# Mutations in a minibinder against holo-[acyl-carrier-protein] synthase

The target is holo-[acyl-carrier-protein] synthase from Actinomycetes, the enzyme that attaches phosphopantetheine to acyl carrier protein. The site is a largely helical surface bordered by a strand and loops. Nothing here is measured: all structures and effects on binding come from a model.

Target sequence: MAIVGVGVDLVVVSRFTATLERTPALATRLFTDREQAGSPSSVAGRFAAKEAIAKALGAPGDLAWTDAEVHKTDVGQPWFHVTGTVAARARALGVERFHLSISHDGDFVTAMVVAEGSSPSHDLPSPYESPSDLPNEFDWGTQ

Starting binder, 81 residues: SILEKILSILNKLIEKTNLPEELKEAIKQFVREALEEYLKEAETMSDIRIPIAEVLVRADEKYGVDLGMNRMTEITMHYLQ

Co-folded model of the target and the binder:
Amino acid sequence: MAIVGVGVDLVVVSRFTATLERTPALATRLFTDREQAGSPSSVAGRFAAKEAIAKALGAPGDLAWTDAEVHKTDVGQPWFHVTGTVAARARALGVERFHLSISHDGDFVTAMVVAEGSSPSHDLPSPYESPSDLPNEFDWGTQ
Amino acid sequence: SILEKILSILNKLIEKTNLPEELKEAIKQFVREALEEYLKEAETMSDIRIPIAEVLVRADEKYGVDLGMNRMTEITMHYLQ
Repeated sequence: MAIVGVGVDLVVVSRFTATLERTPALATRLFTDREQAGSPSSVAGRFAAKEAIAKALGAPGDLAWTDAEVHKTDVGQPWFHVTGTVAARARALGVERFHLSISHDGDFVTAMVVAEGSSPSHDLPSPYESPSDLPNEFDWGTQ
Repeated sequence: SILEKILSILNKLIEKTNLPEELKEAIKQFVREALEEYLKEAETMSDIRIPIAEVLVRADEKYGVDLGMNRMTEITMHYLQ
């Protein structure tokens, strides 16, 4: 097993919450109904998790946010239920498992994702090369 | 500027739609004005990904145009390291 990708995200809870209040339609595009439950800090944590998994998958522009649904085990450990566009991307990259951790401190929440699979993709482009214009496939280095 | 880099990317997405040119120009103007407004209210430039998603959702609400609302992660990771 090898690390295919890693992603981390940091979210300011109060700022994210204010954005959802200003633009309620954003919440329905980012979250399933069950993901909208709980405190503002919990909701922001799920957003951070969705950002982190997108980064671990090379941040393609076509991932549906609700295709990486954040759940908790009986002991409160977060995990992803992965479907649709996210599952397809994970399969294309050889990802077999995601590891998720979410941490809260004050007005901040962070999430870290490790995508684990068969072997690291060396087909990811170097971050030192010029990127192509969208909507071409995303070029992301192996860092 | 980071703003103009983001706008260049979003404008290319708008140009690839099959919409009439007059509507494409209206959407481009809407996106520019909305993004400028949201970034003006930001206390720091470190968290601009959320304004991008917000603008894409607002454009979809107003014009029914799907510009790939998931683009904010791609833009921030690819262009705004």

On the target, Phe16, Leu26, Leu30, Phe47 and Trp65 form a hydrophobic patch, with Arg15, Arg22, Arg29, Asp9, Glu51 and Lys55 around it. The binder engages mainly through helices 3 and 4. Every mutation is in the binder, and each mutant is compared with its parent, the best design up to that point.

## p.Val57Met/p.Glu74Arg

Val57 in helix 3 rests on target Ala25 and Leu26, and Glu74 in helix 4 on target Gly61. Of parent and mutant, the parent is by far the better predicted binder. The mutant cannot be placed reliably on the target, so contacts offer no explanation, and neither mutation can be singled out.

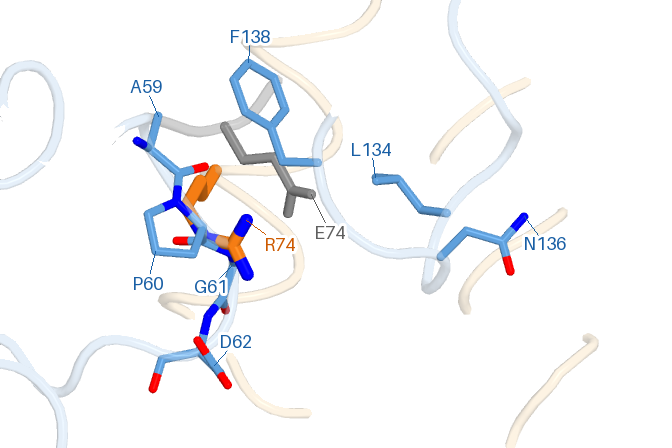
Position 74 in p.Glu74Arg, overlaid on the parent's pose near target Ala59, Pro60 and Gly61, with the old side chain gray, the new one orange and target residues blue. Dashes in these pictures mark polar contacts in a single prediction; some don't hold up in repeat predictions, and the text doesn't count them.

## p.Tyr38Phe

Tyr38 in helix 2 lies against target Arg22. According to the model, removing its hydroxyl likely enhances binding. Phe38 only grazes Arg22, while binder Arg58 gains hydrogen bonds to target Thr23 and the Arg22 backbone, so the benefit may be indirect. This mutant becomes the parent.

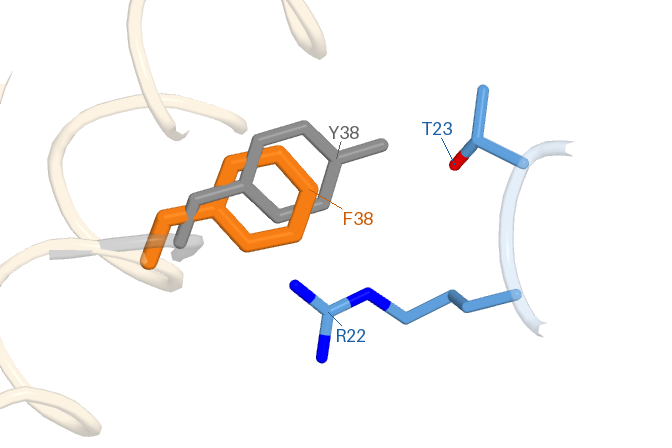
The p.Tyr38Phe site beside target Arg22 and Thr23.

## p.Glu54Arg

Glu54 in helix 3 forms a salt bridge with target Arg22, hydrogen-bonds to Thr23 and packs against both and Thr19. The predicted consequence of reversing its charge is weakened binding. Arg54 keeps the hydrogen bond but puts a positive charge beside target Arg22, probably turning attraction into repulsion. The parent stays.

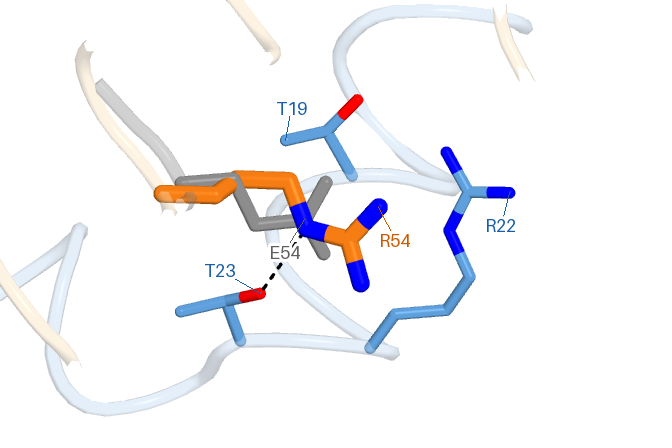
The p.Glu54Arg site with target Thr19, Arg22 and Thr23.

## p.Pro51Val

Pro51 in helix 3 has no stable contact with the target. Of the two designs, the mutant is the better predicted binder. Val51 just brushes target Arg22, and binder Ser46 gains a hydrogen bond to the target Leu10 backbone. Replacing proline restores a backbone amide hydrogen, which may steady the helix. Val51 is carried forward.

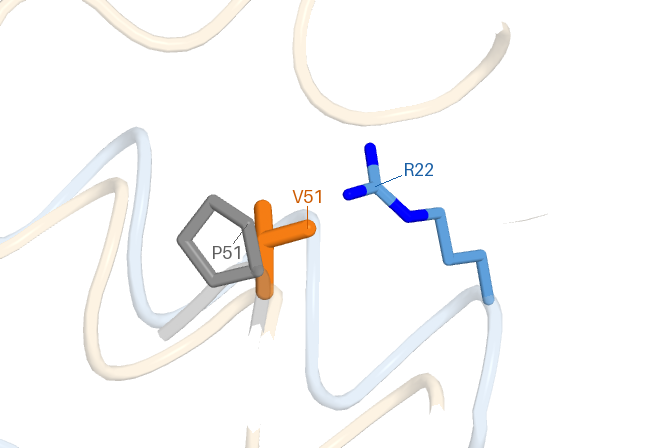
The p.Pro51Val site near target Arg22.

## p.Asn70Gly/p.Arg71Ala

In helix 4, Asn70 touches target Leu63 and Arg71 touches target Gly61. The model indicates that shortening both likely diminishes binding. Neither replacement keeps a stable contact, the binder shifts, and its Met69 and Met72 lose some packing. Lost contact and the flexibility of glycine could both contribute. The pair is dropped.

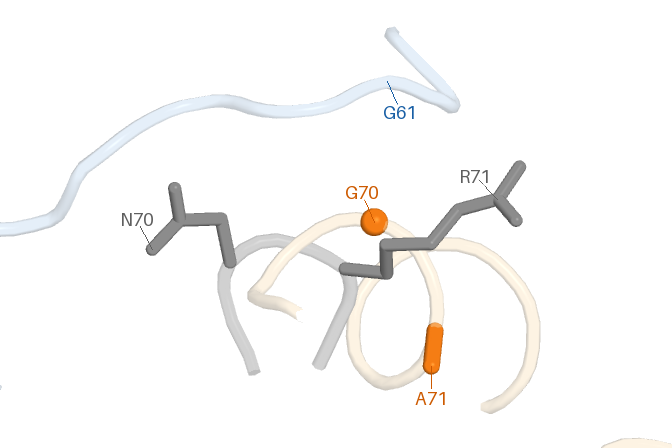
The p.Asn70Gly/p.Arg71Ala sites near target Gly61.

## p.Ser46Val

Ser46 in helix 3 hydrogen-bonds to the backbone of target Leu10. The modelled consequence of valine here is weaker binding. Val46 makes no lasting contact, and the salt bridge from binder Glu41 to target Arg22 also disappears. The missing hydroxyl is the likely cause, and Ser46 is retained.

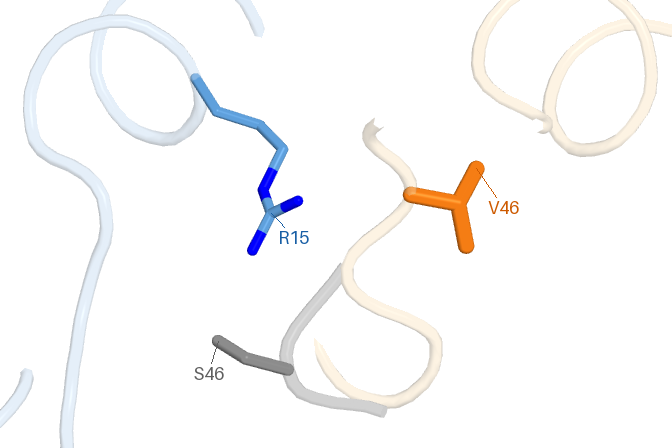
The p.Ser46Val site near target Arg15.

## p.Ile50Thr

Ile50 in helix 3 packs against target Phe16, Thr19 and Phe47. Neither parent nor mutant is the clearly better binder in the prediction. The smaller threonine keeps Phe16 and Thr19 but no longer reaches Phe47, a contact that appears dispensable at this position. The parent is unchanged.

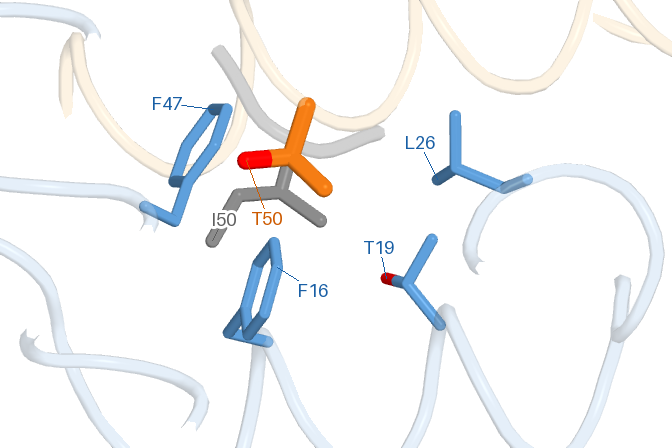
The p.Ile50Thr site among target Phe16, Thr19, Leu26 and Phe47.

## p.Ala53Met/p.Thr73Val

Ala53 in helix 3 scarcely reaches target Leu26, and Thr73 in helix 4 hydrogen-bonds to target Glu51. From the model, this pair likely enhances binding. The pose shifts, and Met53 extends to target Leu26, Leu30, Phe47 and Trp65, while Val73 makes no stable contact. Filling the hydrophobic patch plausibly outweighs the lost hydrogen bond, although neither mutation is tested alone. Both are carried forward.

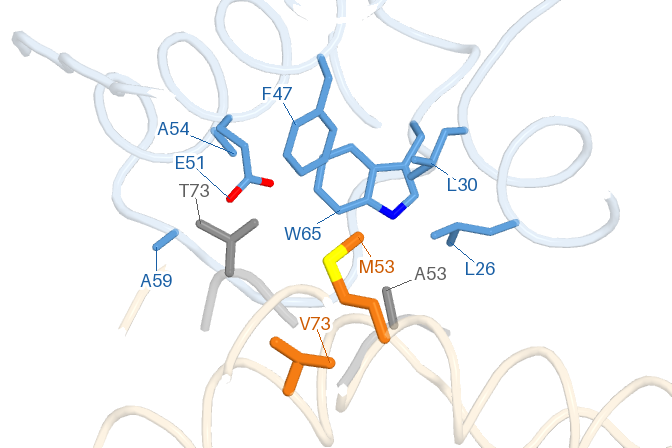
The p.Ala53Met/p.Thr73Val sites with target Leu26, Leu30, Phe47, Glu51 and Trp65.

## p.Arg71Tyr

Arg71 now makes a backbone-to-backbone hydrogen bond with target Gly61. The predicted result of tyrosine here is weakened binding. Tyr71 touches target Lys50, Ala54, Leu63, Ala64 and Trp65, but the binder moves. Its Asn70 loses hydrogen bonds to target Leu63 and Trp65, and its Met53 leaves target Leu26. The ring seems to gain contacts at the expense of better ones, and Arg71 stays.

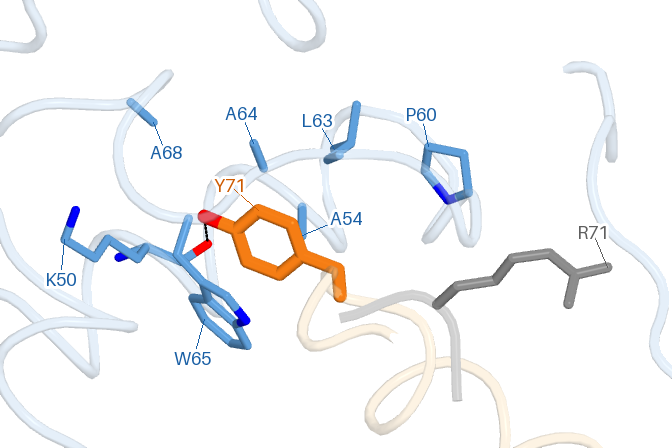
The p.Arg71Tyr site with target Lys50, Ala54, Leu63, Ala64 and Trp65.

## p.Asp47Glu/p.Glu54Leu

In helix 3, Asp47 forms a salt bridge with target Arg15, while Glu54 bonds to target Arg22 and Thr23. The parent is predicted to bind far better than this mutant. Glu47 preserves its salt bridge, but Leu54 makes neither polar bond, and binder Met53 loses target Leu26 and Leu30. Position 54 is the likelier cause, though it is not isolated here. Neither mutation is kept.

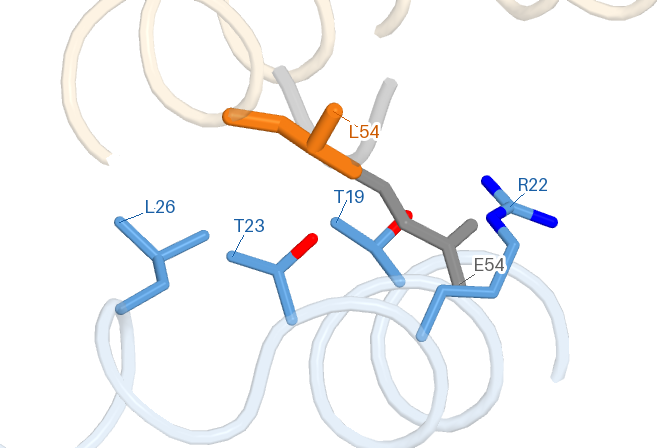
The p.Glu54Leu site with target Thr19, Arg22, Thr23 and Leu26.

## p.Ile50Thr/p.Glu74Arg

Ile50 contacts target Phe16, Thr19 and Phe47, and Glu74 lies against target Gly61. The model suggests that this combination likely enhances binding. Thr50 again gives up Phe47, and Arg74 forms a salt bridge with target Glu51. Binder Arg49 regains a salt bridge to target Asp9 and packs on target Phe47.

Because p.Ile50Thr alone is about neutral in an earlier parent, the new charge pair at position 74 is the more plausible source of the gain. The poor prediction for Arg74 alongside Met57 may therefore reflect that partner or the earlier background. Both mutations enter the parent.

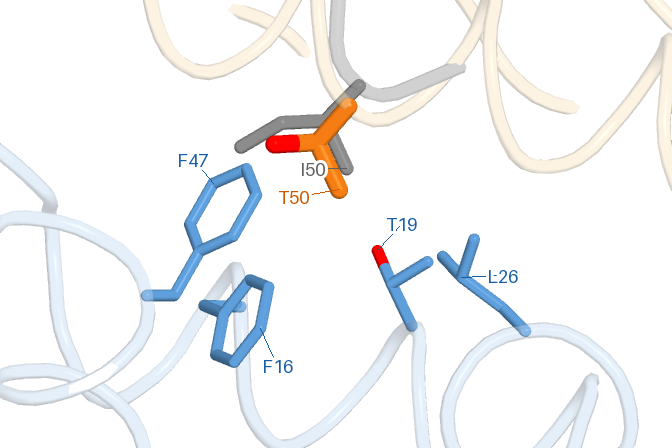
The p.Ile50Thr site with target Phe16, Thr19, Leu26 and Phe47.

## p.Glu61Leu/p.Arg74Ile

Glu61 in helix 3 touches target Ala25, and Arg74 pairs with target Glu51. The computed consequence of making both hydrophobic is greatly weakened binding. Leu61 still touches Ala25, but Ile74 has no stable partner and the pose shifts. Losing the salt bridge may be responsible, although a contribution from Leu61 cannot be excluded. The parent stands.

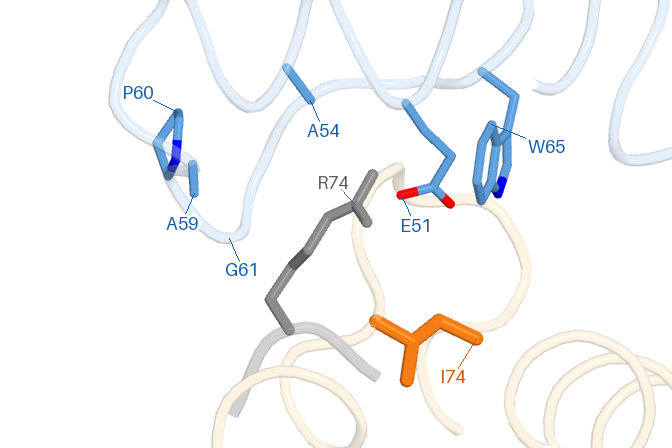
The p.Arg74Ile site with target Glu51, Ala59, Gly61 and Trp65.

## p.Arg49Lys/p.Val57Tyr

Arg49 in helix 3 bridges target Asp9 and Glu51, and Val57 rests on target Ala25 and Leu26. Of the two designs, the parent is the better predicted binder. Lys49 keeps both salt bridges, and Tyr57 adds target Thr23 and Arg29. However, binder Thr50, Met53 and Arg58 lose packing on target Thr19, Leu26 and Thr23, respectively. The large ring may crowd helix 3, though the lysine could also matter. The pair is dropped.

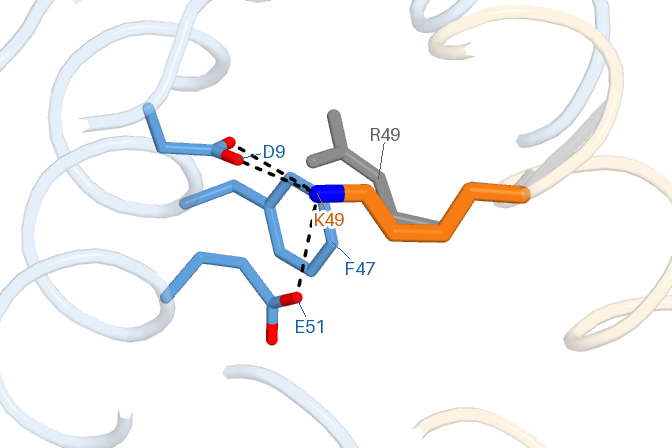
The p.Arg49Lys site with target Asp9, Phe47 and Glu51.

## p.Glu54Phe

Glu54 retains its salt bridge to target Arg22 and hydrogen bond to Thr23. By the model's account, phenylalanine here likely diminishes binding sharply. The ring packs against the same target residues but makes neither bond. Together with the arginine and leucine mutants, this suggests that the carboxylate matters more than contact alone. Glu54 stays.

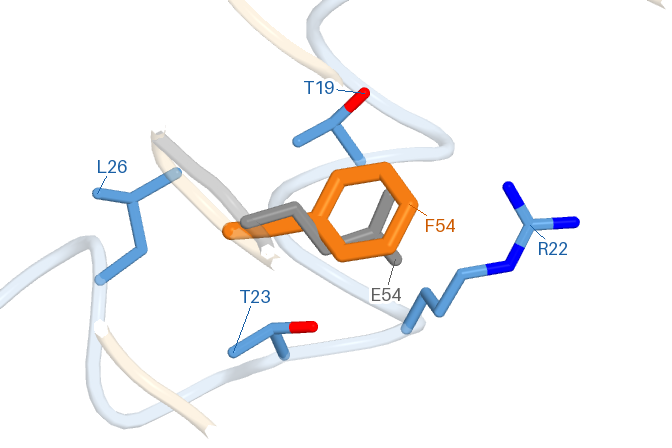
The p.Glu54Phe site with target Thr19, Arg22, Thr23 and Leu26.

## p.Met69Val

Met69 in helix 4 packs against target Leu26, Arg29 and Trp65. The expected consequence of valine is roughly preserved binding. Val69 only skims Arg29 and Trp65, but target Arg29 gains packing from binder Val57 and a salt bridge from binder Glu61, which may compensate. The parent keeps Met69.

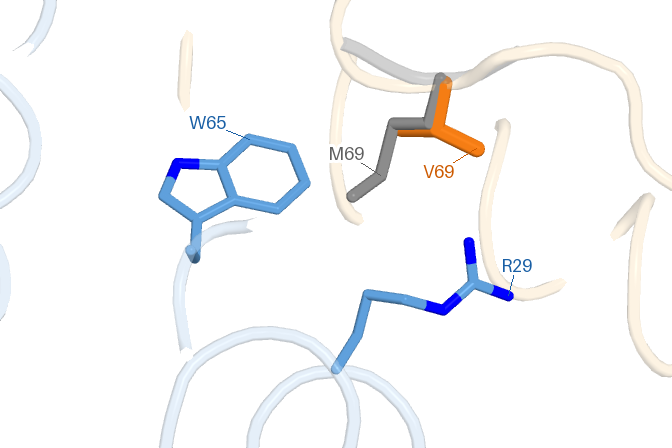
The p.Met69Val site with target Arg29 and Trp65.

## p.Thr50Ile/p.Arg58Gln

In helix 3, Thr50 touches target Phe16 and Thr19, while Arg58 hydrogen-bonds to target Thr23 and the Arg22 backbone. The parent is predicted to be the better binder of the two. Ile50 recovers target Phe47 as binder Arg49 loses it, and Gln58 keeps only the hydrogen bond to Thr23. Given the earlier tolerance at position 50, the lost backbone bond is a plausible but unconfirmed cause. Neither mutation is kept.

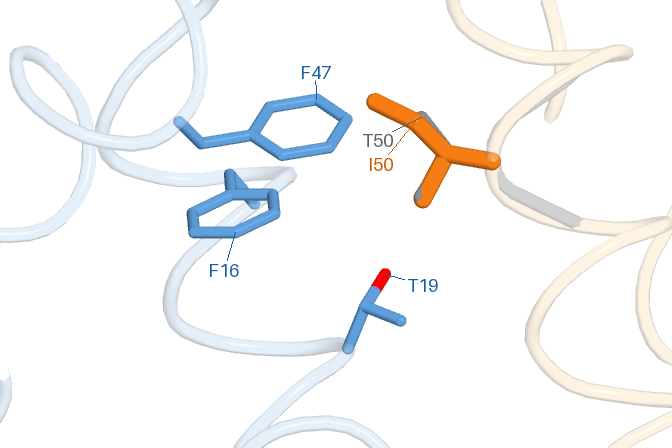
The p.Thr50Ile site with target Phe16, Thr19 and Phe47.

## p.Phe38Met/p.Asp47Trp

Phe38 lies against target Arg22 in this parent, and Asp47 pairs with target Arg15. The model indicates that these mutations likely diminish binding greatly. Met38 has no stable contact, Trp47 touches Arg15 without a salt bridge, and the binder shifts. Loosening the hold on both arginines may explain the loss, but the two effects cannot be separated. The parent stays.

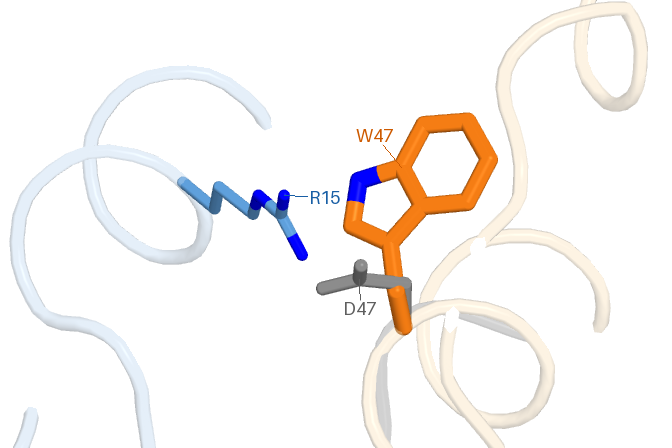
The p.Asp47Trp site beside target Arg15.

## p.Glu43Asp

Glu43, in the loop before helix 3, packs against target Arg15 and forms a salt bridge with it. The predicted consequence of aspartate is essentially preserved binding. The shorter side chain loses the packing but keeps the salt bridge, apparently at little cost. Glu43 is retained.

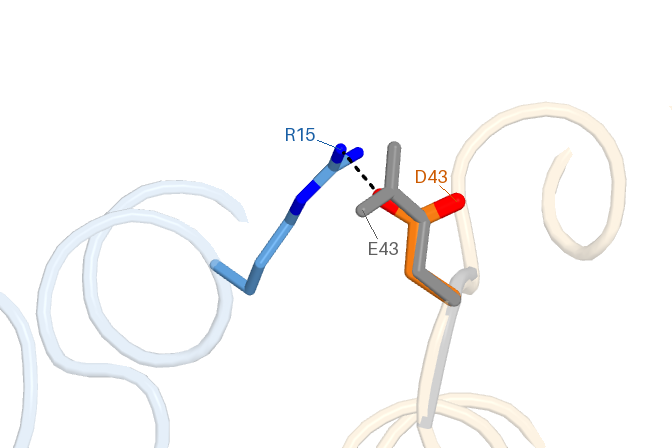
The p.Glu43Asp site beside target Arg15.

## p.Glu43Tyr

This mutant replaces the same partner of target Arg15 with an aromatic residue. Neither it nor the parent is the clearly better predicted binder. Tyr43 keeps the packing and loses the salt bridge, so charge seems optional here, perhaps because binder Asp47 also pairs with Arg15. The parent is unchanged.

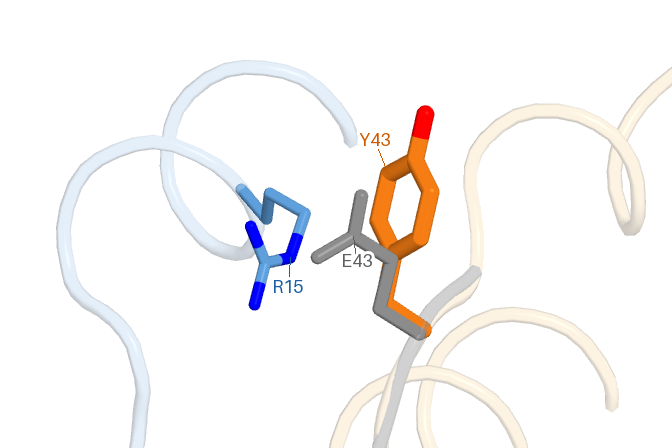
The p.Glu43Tyr site beside target Arg15.

## The best design and what the target favors

The best design carries p.Tyr38Phe/p.Ile50Thr/p.Pro51Val/p.Ala53Met/p.Thr73Val/p.Glu74Arg. It is predicted to bind far better than the starting design, with a confidently modelled interface.

Final sequence: SILEKILSILNKLIEKTNLPEELKEAIKQFVREALEEFLKEAETMSDIRTVIMEVLVRADEKYGVDLGMNRMVRITMHYLQ

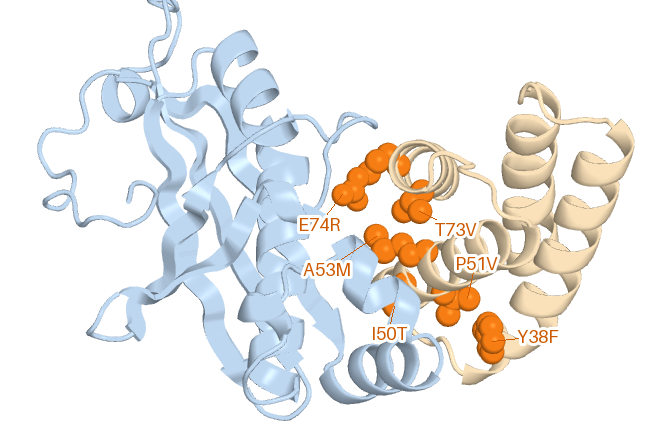
The final complex, with the target pale blue, the binder pale orange and side chains that differ from the start as orange spheres.

The predictions favor a hydrophobic center surrounded by matched charges. Binder Met53 reaches target Leu26, Phe47 and Trp65, with the compact Val57 alongside. The clearest polar requirement is Glu54, facing target Arg22 and Thr23. Evidence from paired mutations also supports an acid at binder position 47 for target Arg15, arginine at 74 for target Glu51, and arginine at 58 for the target Arg22 backbone. Binder Arg49 bridges target Asp9 and Glu51 in the final model.

The model also prefers serine to valine at binder position 46, phenylalanine to tyrosine at 38, and valine to proline at 51. Positions 43, 50 and 69 tolerate the replacements tried. The predictions argue against removing the acid at 54, shortening 70 and 71 together, and placing a bulky ring at 71 or possibly 57, where added contacts come with the loss of existing ones.